The surface covered by this antibody Fv ran along an exposed strand of its target, a KEOPS complex subunit from a TACK group archaeon, and spread over neighbouring loops and the end of a helix. It mixed aromatic and charged side chains with accessible backbone. All structures and effects described here were computed, and none came from a binding measurement.

Target sequence: MEKVEVKILVKTEDPKIVDTLFKAIKPDNVNIPEEISLEFYRENNELTFAVSTEKDIETLISTLREGLDYIGLCLQVLMVNGDEENTN

Starting design: VH: QVQLVESGPEMRKPGESLKISCKTSGYDFENNWIAWVRQLPGKGLQWMGIIQIHLDRKRYHPSVQGHVTMSTDSSLTTAYLQWSSLKASDTGIYYCARRRPSSSYNYFLDSWGQGTLVTVSS VL: DIQLTQSPDSLAVSLGERATINCKSSQSLYDSSSKKNYLAWYQHKSGQPPKLLFFWASSRASGVSDRFSGSGSGTDFTLTIDNLQAEDVALYYCQHQDTLSGNFGQGTKLEIK

Backbone model:
Amino acid sequence: MEKVEVKILVKTEDPKIVDTLFKAIKPDNVNIPEEISLEFYRENNELTFAVSTEKDIETLISTLREGLDYIGLCLQVLMVNGDEENTN
Amino acid sequence: QVQLVESGPEMRKPGESLKISCKTSGYDFENNWIAWVRQLPGKGLQWMGIIQIHLDRKRYHPSVQGHVTMSTDSSLTTAYLQWSSLKASDTGIYYCARRRPSSSYNYFLDSWGQGTLVTVSS
Amino acid sequence: DIQLTQSPDSLAVSLGERATINCKSSQSLYDSSSKKNYLAWYQHKSGQPPKLLFFWASSRASGVSDRFSGSGSGTDFTLTIDNLQAEDVALYYCQHQDTLSGNFGQGTKLEIK
């Protein structure tokens, strides 16, 4: 099978959101099978979660779902905390 | 300026433990990767393994799997290579090297430490 | 696992002449999505850390003389040193890596004839 790559790119105008997301996602929160190549990094105001495989599309899809679900959970927490900080 | 500064030369006997270090500066330590590469006497460069620092995701070359441990301390921006029981065949020079994230498909080692000489003899 | 085989193992070339070092991989290193060959070249002089010469087979690293060139694609790659100088005496390695794996060629020793 040729390589399949999928990227989740989180763009924001606030670099603190990217830094907080990066720090909040930790080893014990993400289960990455050995057959899946994963890149996870921040640049400027962008966070990238990228996965690829040459072998197992079903595992790739499940890894994507887990990553996206966790990013979404972190964003929900940040929106609640952000509202509290903006009450000044 | 990107720097990787490794710990000094070590002399040990077979069966002893050892932990060597690679102190980094001048870049975002957790956003990057550290590979370890060794050169044994009379041999070429040998890939030992790589660690994605933030996720603590690591893979060892089969020839060193179970024999060495890679780890990091982000508060000190330092990577470590550790043996619980050294062998005479571990004598060599050990390099740490940085790999940047793949946003530019950066599958190469752009910055290197100066190397740590490890000598293991009875 | 990708194996890299360099040829020759050692090479003696007269000053001012051209040195040619070949690297062959057991699998293609060309990635169709990025359109890059994931092959790097390093120079390793005694008493110094390895130095990156080329990445993506032919992209020159900062501070590398234009006497050096990298070429090739797929499974066959070449490092060429024109107008050989005394300071070019070193071991030369090709290297491949992906996200979690890497490998070096066995190395080529370059000497002045």

Residues are numbered sequentially along each chain, with HC marking the antibody's heavy chain and LC its light chain. At the start, CDR-H2 lay against target F22, K26 and F40, and CDR-H3 against target E39 and Y41. Salt bridges joined HC D28 to target R42, HC R99 to target E39, and LC D31 to target K3. Each step was made on the best design so far and compared with it.

Step 1 combined HC N31Y, Q52G and L55F, and ranked far lower. HC N31 had hydrogen-bonded to the backbone of target R42, HC Q52 had grazed target L38 and F40, and HC L55 had rested on target K26 and F40. The variant could not be placed reliably on the target, leaving the cause unresolved.

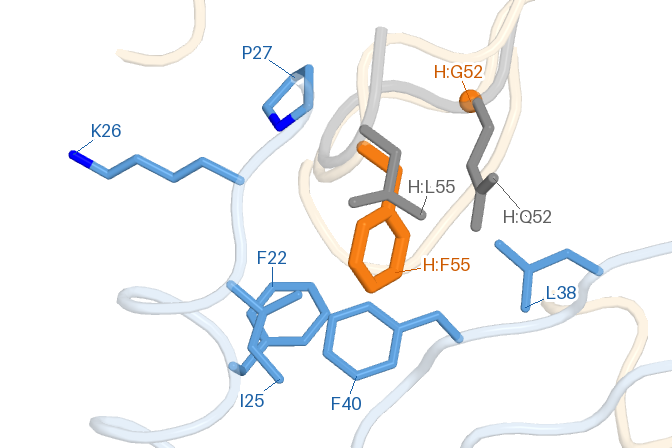
HC L55F and Q52G overlaid on the earlier pose near target K26, L38 and F40, with old side chains gray, new ones orange and target residues blue. These views use one predicted model apiece and draw its polar contacts as dashes; the text follows the consensus of the predictions, so the two can differ.

Step 2 paired HC L55F with S103P and came out ahead in the prediction. The phenylalanine extended the leucine's contacts to target I25, P27, I32 and L38, plausibly filling this hydrophobic patch better. The proline gave up the serine's hydrogen bonds to target Y41 and E43, and the LC D31 salt bridge also disappeared. Neither mutation was tested alone, and both were carried forward.

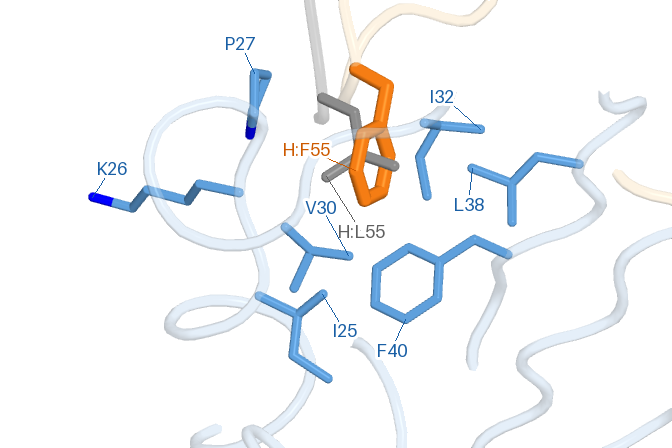
HC L55F among target I25, K26, P27, I32, L38 and F40.

With HC H54Y, step 3 was expected to be a weaker binder. Tyrosine preserved the histidine's hydrogen bonds to the backbone of target F22 and I25, but neighbouring HC F55 lost contact with target I25 and K26. The larger ring may have displaced its neighbour.

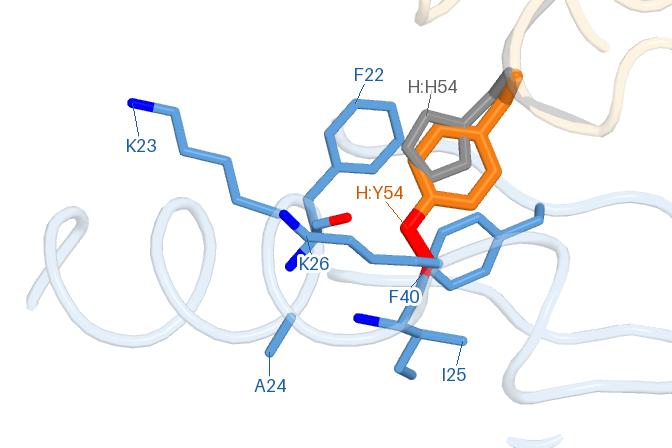
HC H54Y beside target F22, I25 and F40.

Step 4, HC N31D with R57Y, fell far behind in the prediction. Both original residues had hydrogen-bonded to target backbone, HC N31 at R42 and HC R57 at P33 and I36. Losing such anchors could have been costly, but no dependable model of the complex emerged to show it.

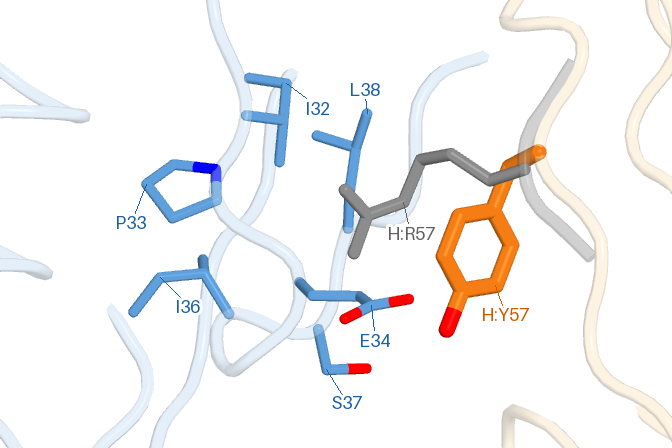
HC R57Y overlaid on the earlier pose near target I32, P33 and I36.

In step 5, HC H54Y and F55L together ranked far lower. Their arrangement on the target was uncertain. Since H54Y alone had done less harm, the broad packing of HC F55 probably mattered, at least with tyrosine next door.

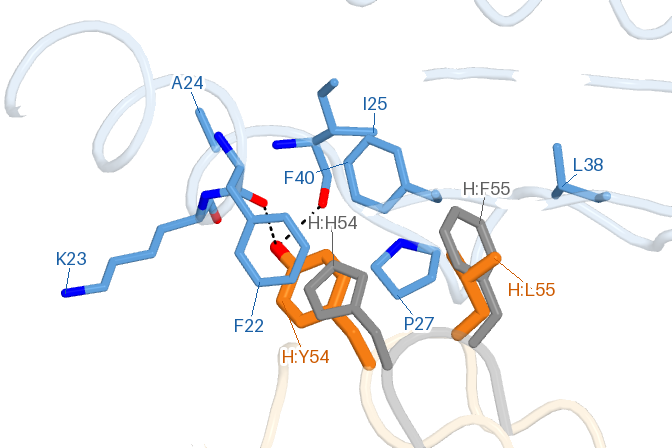
HC H54Y and F55L near target F22, I25, P27 and F40.

HC E30D and F108E, in step 6, left the ranking about level. The shorter acid still lay against target F22, and HC position 108 made no consistent target contact with either side chain. The best design so far remained that of step 2.

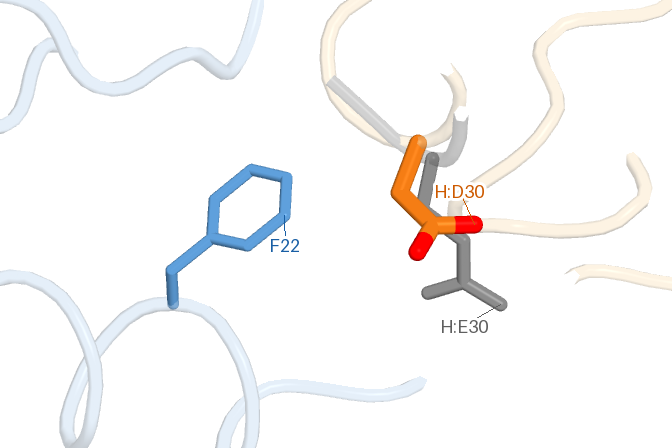
HC E30D beside target F22.

Step 7 introduced HC Q52Y and was expected to be a much weaker binder. The glutamine had only brushed target L38, E39 and F40, and the variant had no trustworthy placement. A bulky ring may not have fitted so close to the strand.

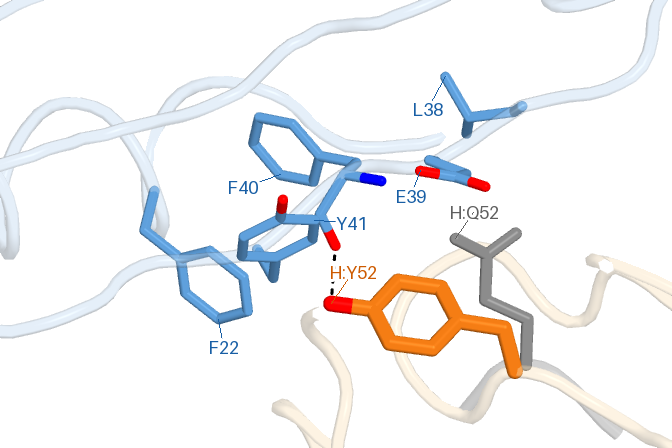
HC Q52Y facing target L38, E39 and F40.

Step 8 introduced HC Y105F and was expected to be a stronger binder. Tyrosine had hydrogen-bonded to target E43, whereas phenylalanine lay across the sheet, against target E5, S37, L38, E39, A50, V51 and S52. Removing the hydroxyl apparently let the ring settle where a polar tip would have been awkward to bury. The salt bridge from LC D31 to target K3 also returned, and this became the best design so far.

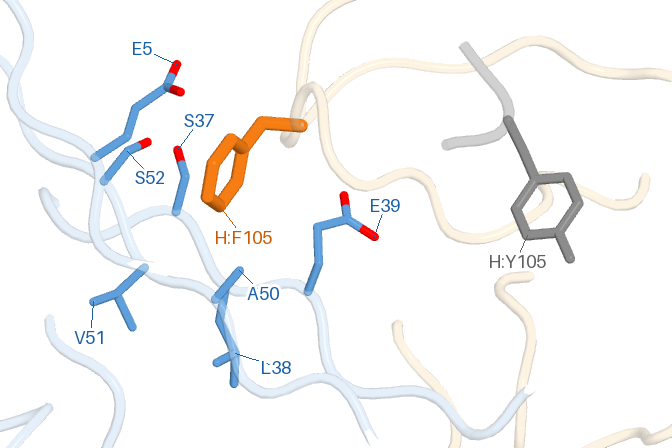
HC Y105F near target E5, S37, E39, A50 and S52, with the old binder overlaid on the new pose.

Step 9 brought together HC H54F, LC D31S and LC T99L, and came out far behind in the prediction. Each removed a polar link: from HC H54 to the backbone of target F22 and I25, from LC D31 to target K3, and from LC T99 to target S37. As in step 3, HC F55 lost target I25 and K26, again suggesting that a larger ring at HC 54 disturbed it, though the blame could not be apportioned.

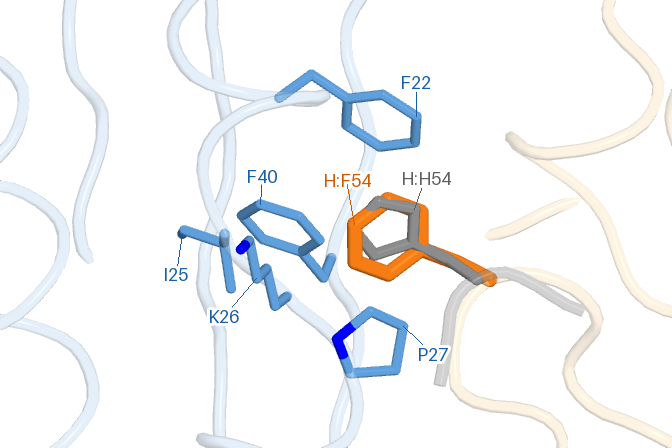
HC H54F against target F22, I25, P27 and F40.

LC T99S made little difference to the ranking in step 10. Serine kept contact with target S37 but lost the hydrogen bond, which therefore seemed dispensable. Threonine stayed.

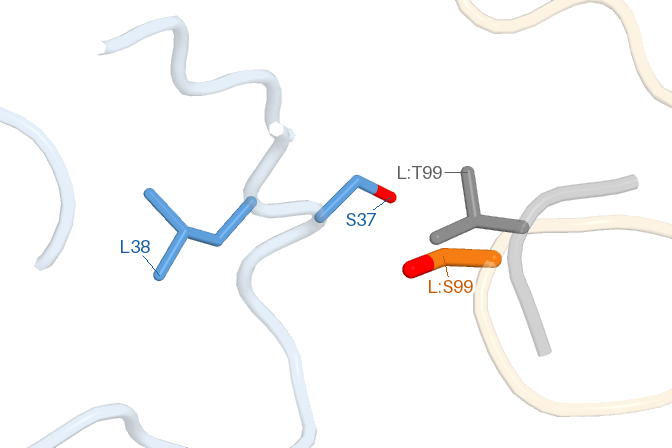
LC T99S beside target S37 and L38.

Step 11, with HC E30D, LC D31W and LC L100K, ranked higher. The tryptophan traded the salt bridge with target K3 for packing against that lysine, and removed a negative charge from beside target E5. LC K100 hydrogen-bonded to the backbone of target E35, in an acidic loop the leucine had scarcely reached. HC D30 still touched target F22, so the light chain seemed the likelier source of the gain, although no mutation was isolated. All three were carried forward.

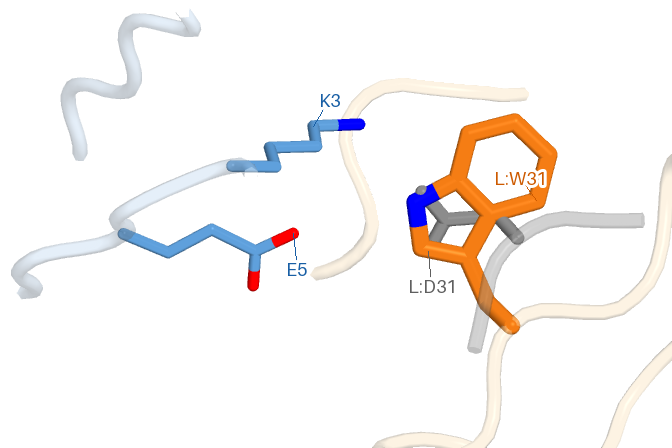
LC D31W near target K3 and E5.

The prediction put step 12, HC P101V with N106M, far behind. Valine touched target Y41 as proline had, and methionine, like asparagine, only skimmed target E39. However, the hydrogen bonds from the HC S102 backbone to target E39 and from LC K100 to target E35 vanished. Proline's rigidity may have helped to shape CDR-H3.

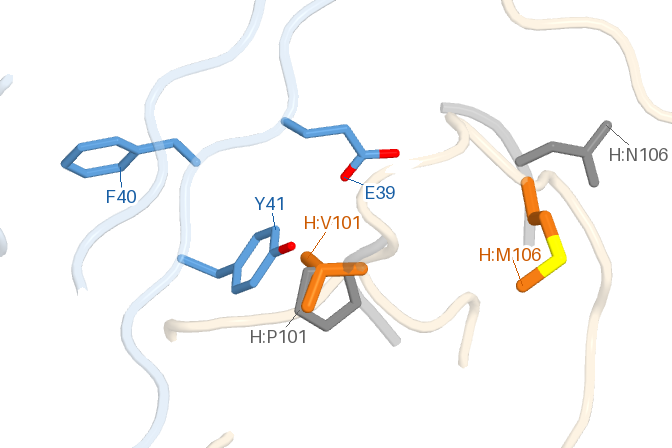
HC P101V and N106M near target E39 and Y41.

Step 13 made HC W33I, S102Y and F105H, and was expected to be a far weaker binder. HC position 33 remained marginal to the interface, and HC Y102 kept the backbone hydrogen bond to target E39. Histidine at HC 105, however, held none of the phenylalanine's contacts. That loss was the most conspicuous suspect and fitted a preference for a nonpolar ring.

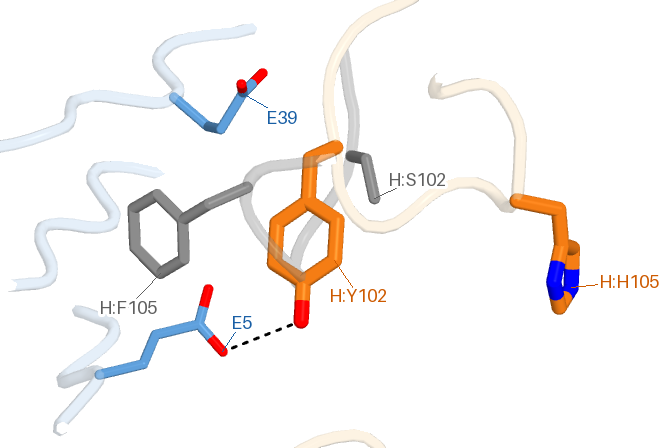
HC F105H and S102Y near target E5 and E39, with the old binder overlaid on the new pose.

HC D28S, F55L and R57N ranked lower in step 14. Serine gave up the salt bridge with target R42, leucine reached only target I32 and F40, and asparagine lost the arginine's hydrogen bonds to the backbone of target P33 and I36. All three side chains had shrunk, and any could have contributed.

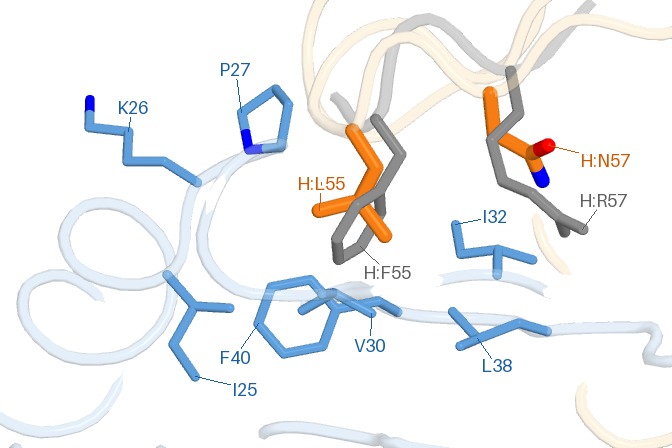
HC F55L and R57N near target I25, P27, I32 and F40.

Step 15, HC R99N, came out far behind in the prediction. The short, neutral asparagine could not replace the salt bridge with target E39, and the backbone hydrogen bonds from HC S102 to target E39 and HC P103 to target K7 also went. The arginine thus appeared to hold CDR-H3 against the sheet.

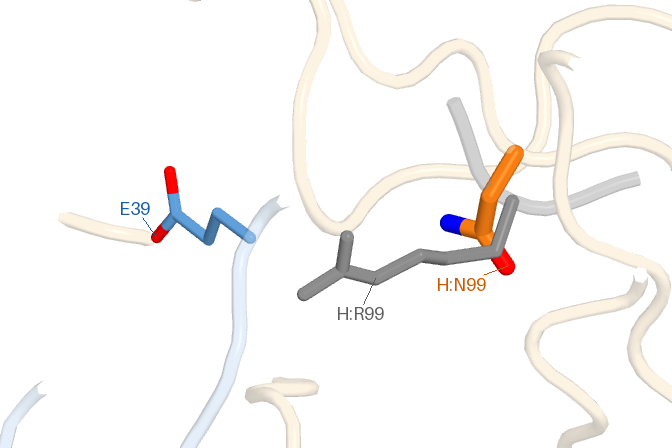
HC R99N opposite target E39.

In step 16, HC D30Y, R57Y and F105R ranked far lower. They replaced residues that had contacted target F22, the loop around target P33 and the sheet face, respectively. With no credible structure for the complex, the loss could not be traced to one mutation.

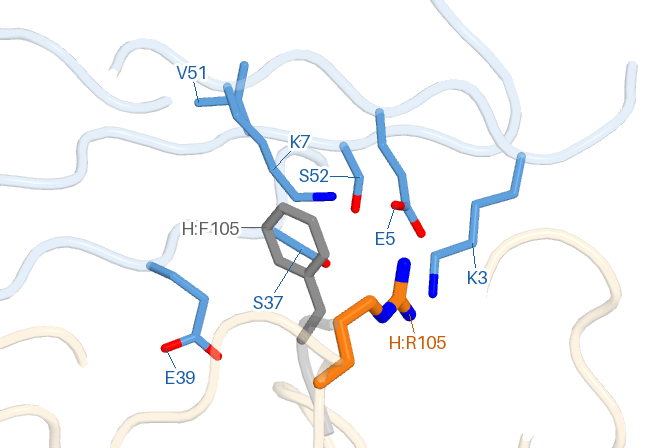
HC F105R overlaid on the earlier pose near target E5, S37, E39 and S52.

The best design overall was that of step 11, carrying HC E30D, L55F, S103P and Y105F with LC D31W and L100K. It ranked far higher than the start, and its interface was predicted with confidence.

Final design: VH: QVQLVESGPEMRKPGESLKISCKTSGYDFDNNWIAWVRQLPGKGLQWMGIIQIHFDRKRYHPSVQGHVTMSTDSSLTTAYLQWSSLKASDTGIYYCARRRPSPSFNYFLDSWGQGTLVTVSS VL: DIQLTQSPDSLAVSLGERATINCKSSQSLYWSSSKKNYLAWYQHKSGQPPKLLFFWASSRASGVSDRFSGSGSGTDFTLTIDNLQAEDVALYYCQHQDTKSGNFGQGTKLEIK

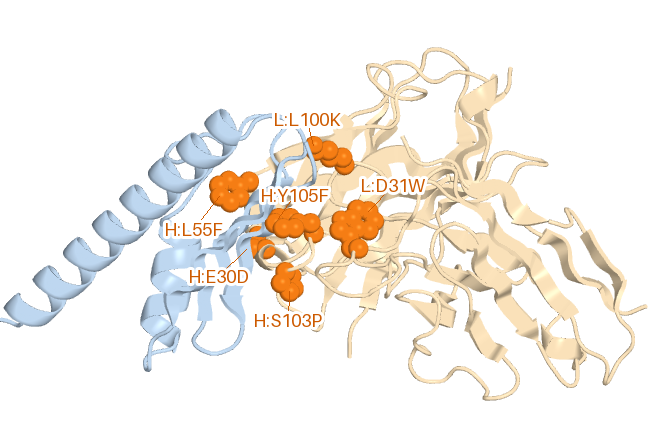
The final complex, with the target pale blue, the binder pale orange and side chains that differ from the start as orange spheres.

For this target, the predictions favored two nonpolar rings: HC F55 in the patch around target I25, P27, L38 and F40, and HC F105 on the sheet near target A50 and S52. They favored a long, positive side chain at HC 99 opposite target E39, histidine at HC 54 to bond with the target backbone, and glutamine over tyrosine at HC 52. Evidence from combined mutations also supported keeping HC D28, N31, R57 and P101, and placing tryptophan at LC 31 by target K3 and lysine at LC 100 by the acidic loop. The changes to avoid, by these predictions, were larger rings at HC 52 or 54, polar groups at HC 105, and loss of the charge pair with target E39.